Designing a minibinder against the UPF0102 protein HNP73_003230

The target is the UPF0102 protein HNP73_003230 from Alphaproteobacteria.

Target sequence: MFTAQNFQSGIAAEELAARSYRMGGGEIRAMRWRCPEGELDMVVDLPDEIVFVEVKARRHHDPGAVTERQWARIGAAATRYLAEQTDGSRPCRFDLALVDRFGRLERIENARAFDGW

Starting binder: EDEEEIEIIMKLLLLLIKALRRLREAEDEDDDDEDGDRDKKRERWRARRLIRFLIRMIIRYIKKIYEREKKEER

Structure prediction before any mutation:
């Protein structure tokens, strides 16, 4: 029997997503980075850009799992991250990593387009 | 409080200036091969994307301050 509880926990889902980004050539800069405005689940350093990844563990993949309010908090946290943890020169994007109850990962790159902010 | 938000706005303005300078530099470079031209197009697109994000976040922080100040005047 597959151990679905491990992948339904936020920590297990984040570790699964982190492995996927590392396999794609990314370096994990931060996990669960917190600031007054919110929290970033994962920050990935790719050659051409910084990727802010929101990880959602659900029974099924739900591309709409992140609400507008949550996106606003993620954007505010990313803003502070850029100002404090980078020299601010690098482009960025926002990805959504969806993990279902079976541990299957779907990555939605550029899940929040900048015209949606 | 307004002081923290103003500090963030100032940092975002500095990042915006940096991003604008990078976009100007990418537009000014002369590139004689197609692979370099494609790389420059992608770099410009990413820079414009960052600029749009920063402008929108700055506006949101300004609106936050404005709405807080308006409520306190009542």
């Amino acid at each position: 029997m597959f151990t679905a509880q491990n992948f339904q926990s936020g920590i297990a889902a984040e570790e699964l997503a982190a492995r996927s980004y590392r396999m794609g050539g990314g370096e994990i800069r931060a996990m669960r980075w917190r600031c007054p405005e919110g929290e970033l689940d994962m920050v990935v350093d790719l050659p051409d850009e910084i990727v802010f990844v929101e990880v959602k563990a659900r029974r099924h993949h739900d591309p709409g799992a992140v609400t507008e309010r949550q996106w606003a908090r993620i954007g505010a946290a990313a803003t502070r991250y850029l100002a404090e943890q980078t020299d601010g020169s690098r482009p960025c994007r926002f990805d959504l990593a969806l993990v279902d109850r079976f541990g299957r990962l779907e990555r939605i790159e550029n899940a929040r387009a900048f015209d949606g902010w | 409080e307004d002081e923290e938000e103003i500090e963030i706005i100032m940092k975002l303005l500095l990042l915006l200036i940096k991003a604008l300078r990078r976009l100007r530099e990418a537009e000014d470079e002369d590139d004689d091969d197609e692979d370099g031209d494609r790389d420059k197009k992608r770099e410009r697109w990413r820079a414009r994307r960052l600029i749009r994000f920063l402008i929108r976040m700055i506006i949101r922080y300004i609106k936050k301050i404005y709405e807080r100040e308006k409520k306190e005047e009542r």

All structures and binding effects described here are computed, and none has been measured.

Q: What does Phe53Val do in the binder's second helix?

A: It comes out behind the starting design in the prediction and is dropped. Phe53 lies against the target's Gly75, Leu82, Phe94, Phe114 and Trp117, whereas the valine version cannot be placed reliably. Valine is probably too small to cover this greasy, aromatic patch.

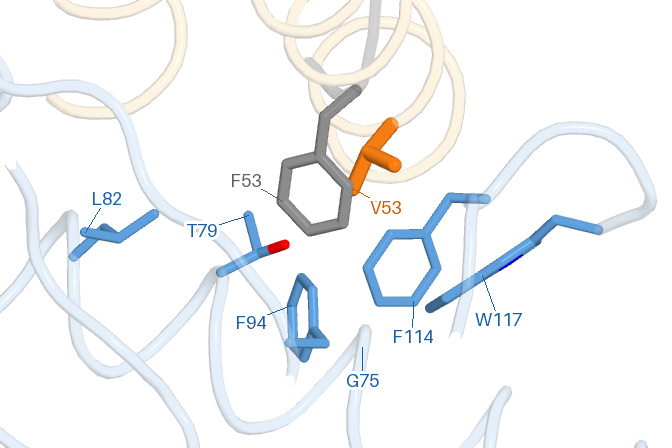
Phe53Val near the target's Gly75, Leu82, Phe94, Phe114 and Trp117, with the old side chain gray, the new one orange and target residues blue. Dashes in these pictures mark polar contacts in a single prediction; a bond that most other predictions lack is treated as absent in the text.

Q: How does Glu4Asp, in the first helix, compare?

A: This candidate comes out ahead in the prediction and becomes the best design so far. Glu4 forms a salt bridge with the target's Arg80 but sits near its negatively charged Glu37. The shorter aspartate keeps the bridge without that close approach, which may ease repulsion.

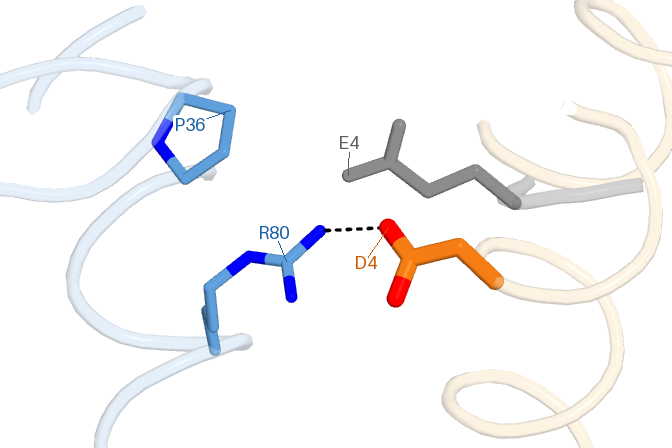
Glu4Asp beside the target's Pro36 and Arg80.

Q: What about Met57Phe, in the second helix?

A: The prediction puts it far behind, so methionine stays. Met57 rests against the target's Thr79 and Trp117; with phenylalanine, no dependable binding arrangement emerges. In these surroundings, a rigid ring may fit less easily than a flexible chain.

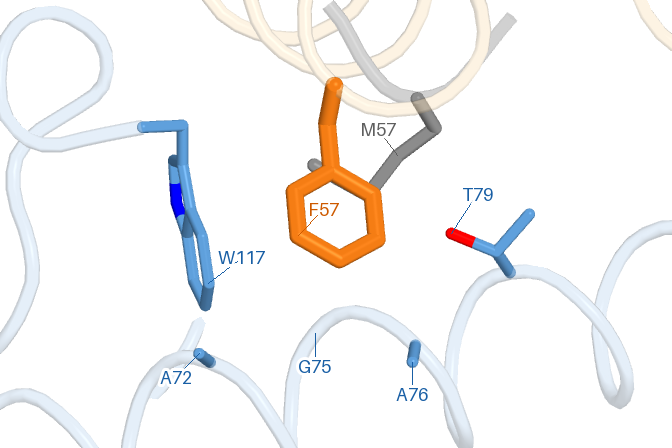
Met57Phe laid onto the earlier design's pose, near the target's Ala72, Gly75, Ala76, Thr79 and Trp117.

Q: Does Ile8Leu, in the first helix, matter?

A: It comes out ahead in the prediction and is kept alongside Asp4. Both side chains lean on the target's Arg80, so the contacts do not explain the gain. Leucine generally suits a helix better than isoleucine, which may contribute.

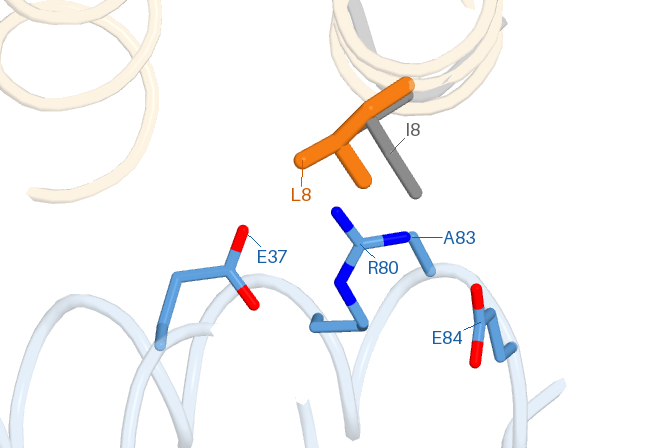
Ile8Leu with the target's Glu37, Arg80, Ala83 and Glu84.

Q: How does Met57Phe fare with Leu8 in place?

A: It lands far behind the best design so far in the prediction. Methionine again touches the target's Thr79 and Trp117, and phenylalanine again leaves the binder's placement uncertain. Leu8 does not make the ring acceptable.

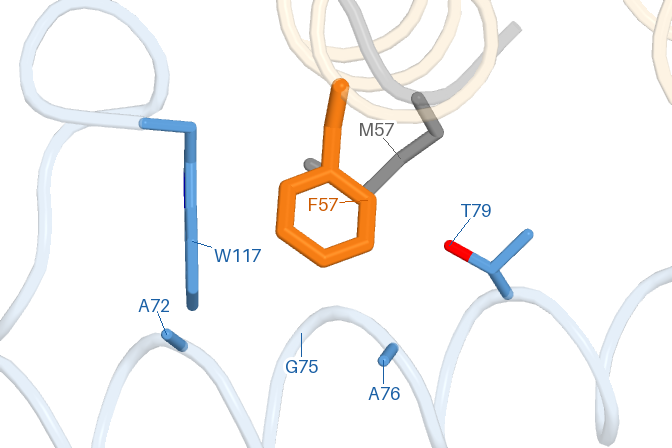
Met57Phe superimposed on the earlier pose, among the target's Ala72, Gly75, Ala76, Thr79 and Trp117.

Q: What follows from Arg46Pro, in the second helix?

A: The candidate comes out far behind in the prediction and is discarded. Arg46 makes salt bridges to the target's Asp48 and Glu49 and lies against Pro91. The variant has no trustworthy placement, plausibly because proline both removes the charge and disrupts the helix.

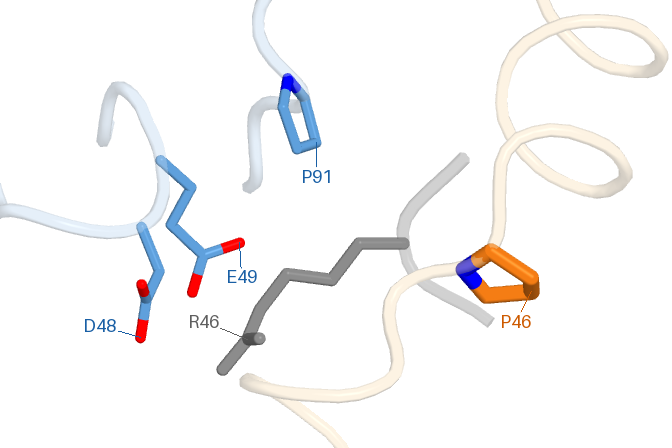
Arg46Pro laid onto the earlier pose, beside the target's Asp48, Glu49 and Pro91.

Q: And Phe53Leu?

A: In the prediction it falls behind, and phenylalanine remains. Of the ring's target partners, leucine keeps only Gly75. The binder's Leu50 also leaves the target's Pro91, and its Arg52 trades a salt bridge with Asp115 for contact with Trp117. Hydrophobicity alone seems insufficient without the ring's breadth.

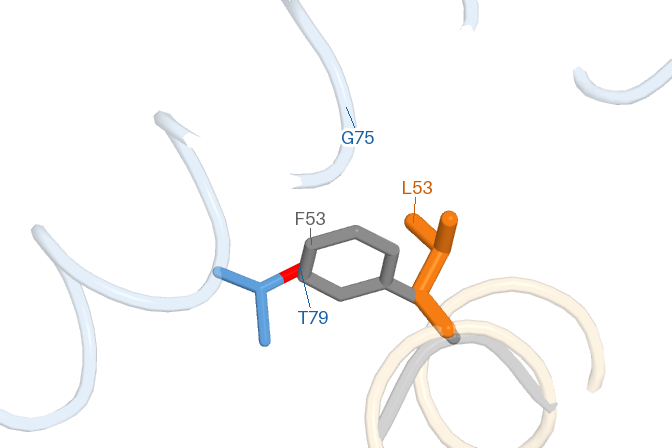
Phe53Leu near the target's Gly75 and Thr79, with the old binder laid onto the new pose.

Q: What happens with Leu15Ile, in the first helix?

A: It comes out far behind in the prediction and is set aside. Leu15 nestles against the target's Leu82, Ala83 and Gly88, while the isoleucine version finds no convincing position. The two residues are the same size, so branching next to the backbone may spoil the fit.

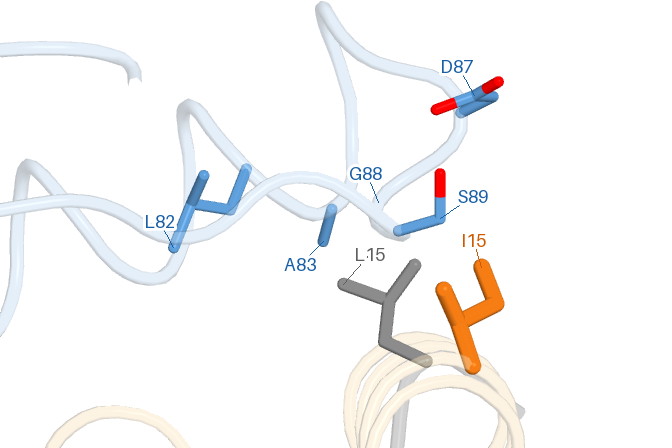
Leu15Ile on the earlier pose, near the target's Leu82, Ala83, Asp87, Gly88 and Ser89.

Q: How does Leu8Ala/Leu50Val, a change in each helix, perform?

A: The pair ends up far behind in the prediction, and neither change is kept. Leu8 touches the target's Arg80 and Leu50 its Pro91; with both shortened, the modelled complex is unreliable. Lost hydrophobic surface is a possible cause, but this candidate cannot say which change matters.

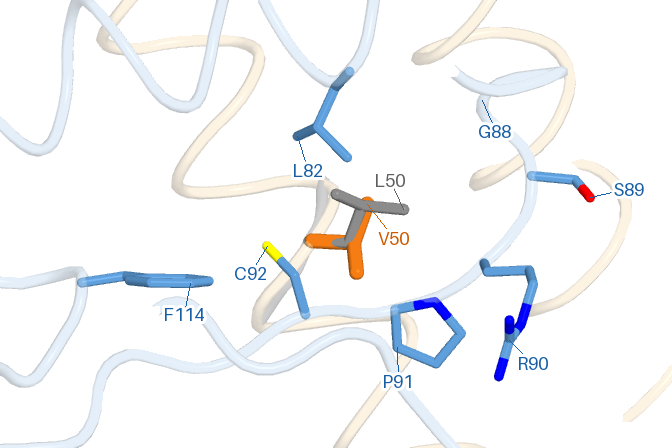
Leu50Val from the paired change, laid onto the earlier pose near the target's Leu82, Arg90, Pro91 and Cys92.

Q: What does Arg56Tyr do in the second helix?

A: It comes out ahead in the prediction and joins Asp4 and Leu8 in the best design so far. Arginine hydrogen-bonds to the backbone of the target's Asp115 and Trp117. Tyrosine instead lies against Phe114 and Trp117 and hydrogen-bonds to Arg112, so a ring with a polar tip seems to suit this mixed surface.

Other contacts shift too. The binder's Ile55 takes up the target's Trp117 as Phe53 leaves it, and Leu8 moves from Arg80 to Thr79.

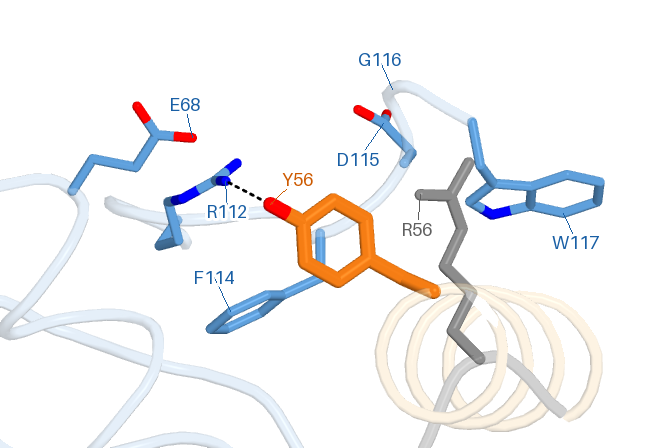
Arg56Tyr with the target's Arg112, Phe114, Asp115 and Trp117.

Q: Where does Arg46Gln stand?

A: It stands behind the best design so far in the prediction, so arginine stays. Glutamine still touches the target's Pro91 and hydrogen-bonds to Asp48, but cannot form arginine's salt bridges with Asp48 and Glu49. As with proline, losing the positive charge appears costly.

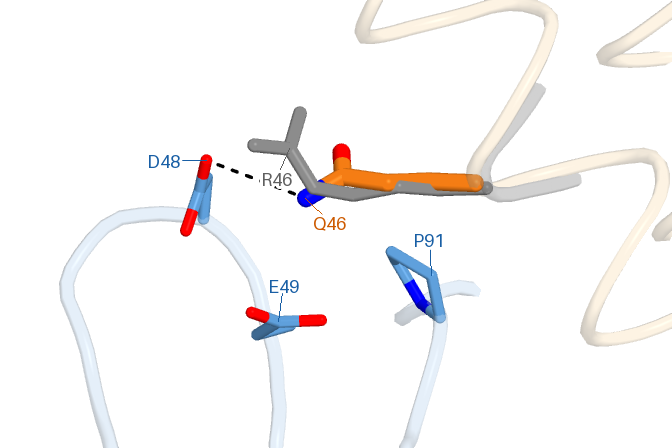
Arg46Gln beside the target's Asp48, Glu49 and Pro91.

Q: What is the effect of Arg42Lys, in the second helix?

A: The prediction has it about level, and it is not adopted. Neither side chain makes lasting contact with the target, and both are positive, so the interface probably notices little.

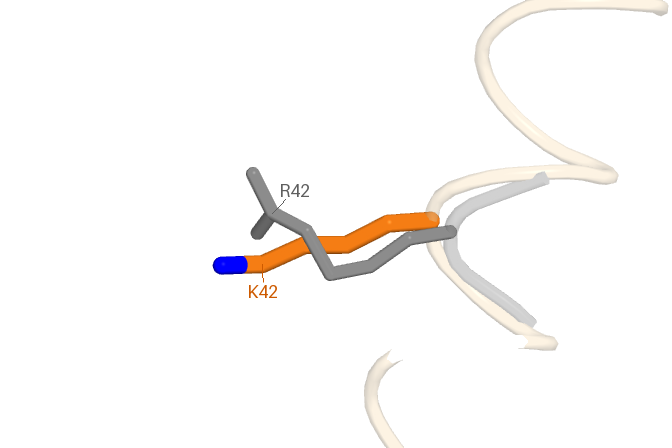
Arg42Lys, with no target residue close enough to be drawn.

Q: What does Leu8Ala do alone?

A: It comes out far behind in the prediction, and leucine is retained. Leu8 now touches the target's Glu37 and Thr79, and alanine, presumably too short to reach, leaves the binder without a credible placement. This change could by itself account for the earlier result with Leu8Ala/Leu50Val, although the background differs.

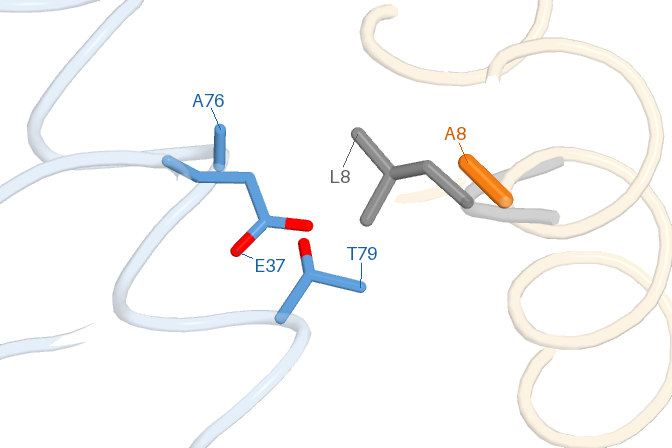
Leu8Ala near the target's Glu37, Ala76 and Thr79.

Q: How about Phe53Ile?

A: The prediction leaves this candidate far behind. Phe53, which stays, here contacts the target's Gly75, Phe94 and Phe114, while isoleucine yields no reliable complex. Valine, leucine and isoleucine all trail phenylalanine, suggesting that the site needs a large, flat side chain.

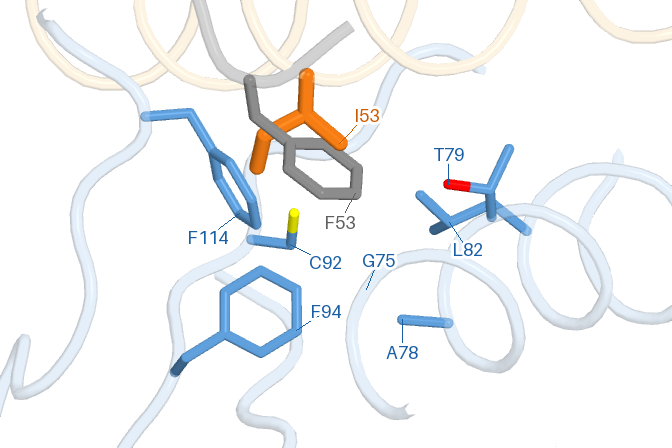
Phe53Ile among the target's Gly75, Ala78, Thr79, Leu82, Phe94 and Phe114.

Q: What comes of Leu50Phe?

A: It comes out roughly even in the prediction, so leucine stays. The ring keeps leucine's contact with the target's Pro91 and adds Leu82 and Cys92. However, the binder's Leu15 loses Leu82, and its Arg49 gives up a hydrogen bond to the Cys92 backbone while gaining contact with Asn110. Gains and losses may cancel.

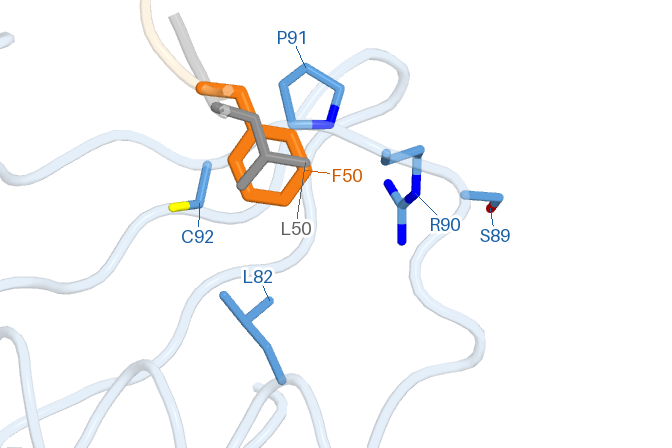
Leu50Phe with the target's Leu82, Ser89, Arg90, Pro91 and Cys92.

Q: What does Tyr56Phe show?

A: This candidate comes out behind in the prediction and is not kept. Phenylalanine still meets the target's Phe114 and Trp117, and adds Gly116, but has no hydroxyl to bond with Arg112. That polar tip probably contributes, since new contacts elsewhere, including a hydrogen bond from the binder's Tyr61 to the target's Glu37, do not compensate.

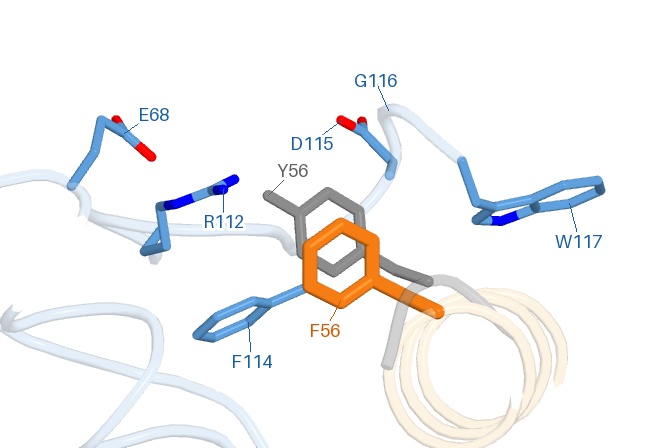
Tyr56Phe near the target's Arg112, Phe114, Gly116 and Trp117.

Q: And Leu50Val alone?

A: It runs about level with the best design so far in the prediction and is not carried forward. Valine keeps the target's Pro91 and adds Arg90, while the binder's Leu15 loses Leu82 and its Lys18 loses a hydrogen bond to the Asp87 backbone. Position 50 seems tolerant of size, which further implicates Leu8Ala in the earlier pair.

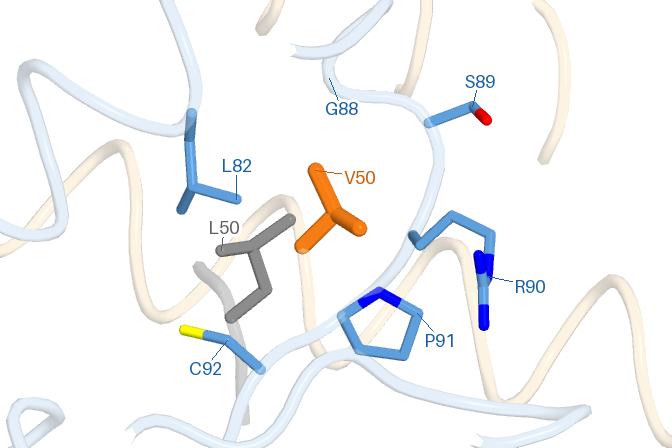
Leu50Val beside the target's Leu82, Arg90, Pro91 and Cys92.

Q: How does Glu5Leu/Met57Phe, a change in each helix, fare?

A: The pair comes out ahead in the prediction, and both changes are kept. Glu5 has no lasting target contact, and Leu5 only grazes the target's Glu37. Met57 now lies against Gly75, Ala76 and Phe114; phenylalanine keeps these and adds Ala72 and Thr79, while the binder's Phe53 gains Ala78 and Thr79.

Small helix residues can leave room for a ring, yet Met57Phe fell far behind earlier. Tyr56 may have altered its surroundings, or Leu5 may help, perhaps by removing a negative charge near the target's Glu37. Neither change in this pair can be credited alone.

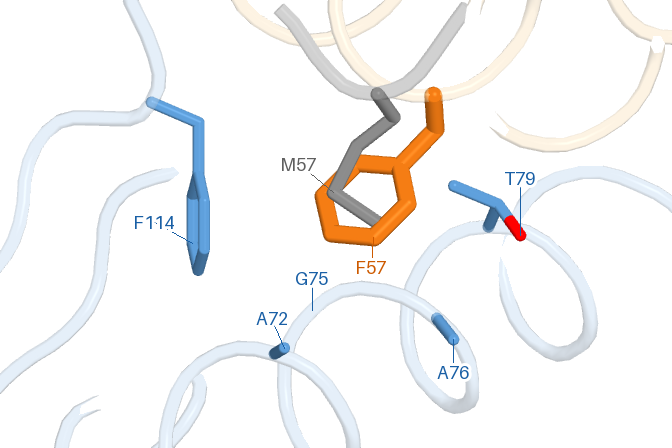
Met57Phe from the paired change, with the target's Ala72, Gly75, Ala76, Thr79 and Phe114.

The best design overall carries Glu4Asp/Glu5Leu/Ile8Leu/Arg56Tyr/Met57Phe. It comes out far ahead of the start in the prediction, with a confidently modelled interface.

Final binder: EDEDLIELIMKLLLLLIKALRRLREAEDEDDDDEDGDRDKKRERWRARRLIRFLIYFIIRYIKKIYEREKKEER

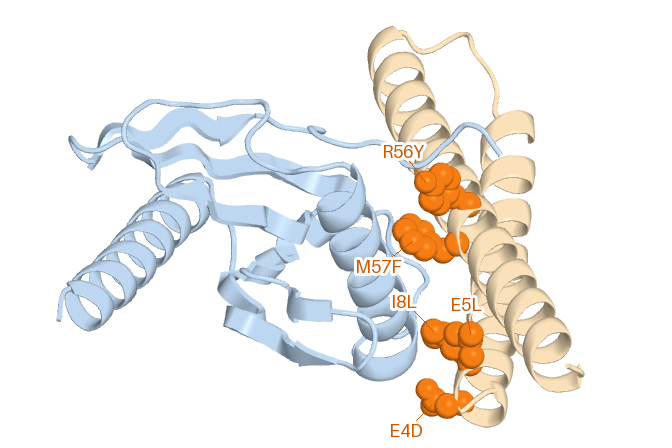
The whole final complex, with the target pale blue, the binder pale orange and side chains that differ from the start as orange spheres.

So what does this target want? On the binder's second helix, the predictions favor phenylalanine at 53, spanning the target's Gly75, Leu82, Phe94 and Phe114, and arginine at 46, facing the acidic Asp48 and Glu49. They favor tyrosine at 56 against Phe114 and Trp117, although its hydrogen bond to Arg112 is absent from the final model. Phenylalanine at 57 is favored only in the company of Leu5 and Tyr56. Position 50 accepts hydrophobic side chains of varied size beside the target's Pro91.

On the first helix, they favor leucine at 8 by the target's Arg80 and at 15 by its Leu82 and Gly88. Aspartate at 4 is preferred as Arg80's salt-bridge partner, though it lies near Glu37 in the final model, leaving reduced repulsion an uncertain explanation.

The predictions argue against smaller aliphatic side chains at 53, proline or glutamine at 46, alanine at 8, isoleucine at 15 and removing the hydroxyl at 56.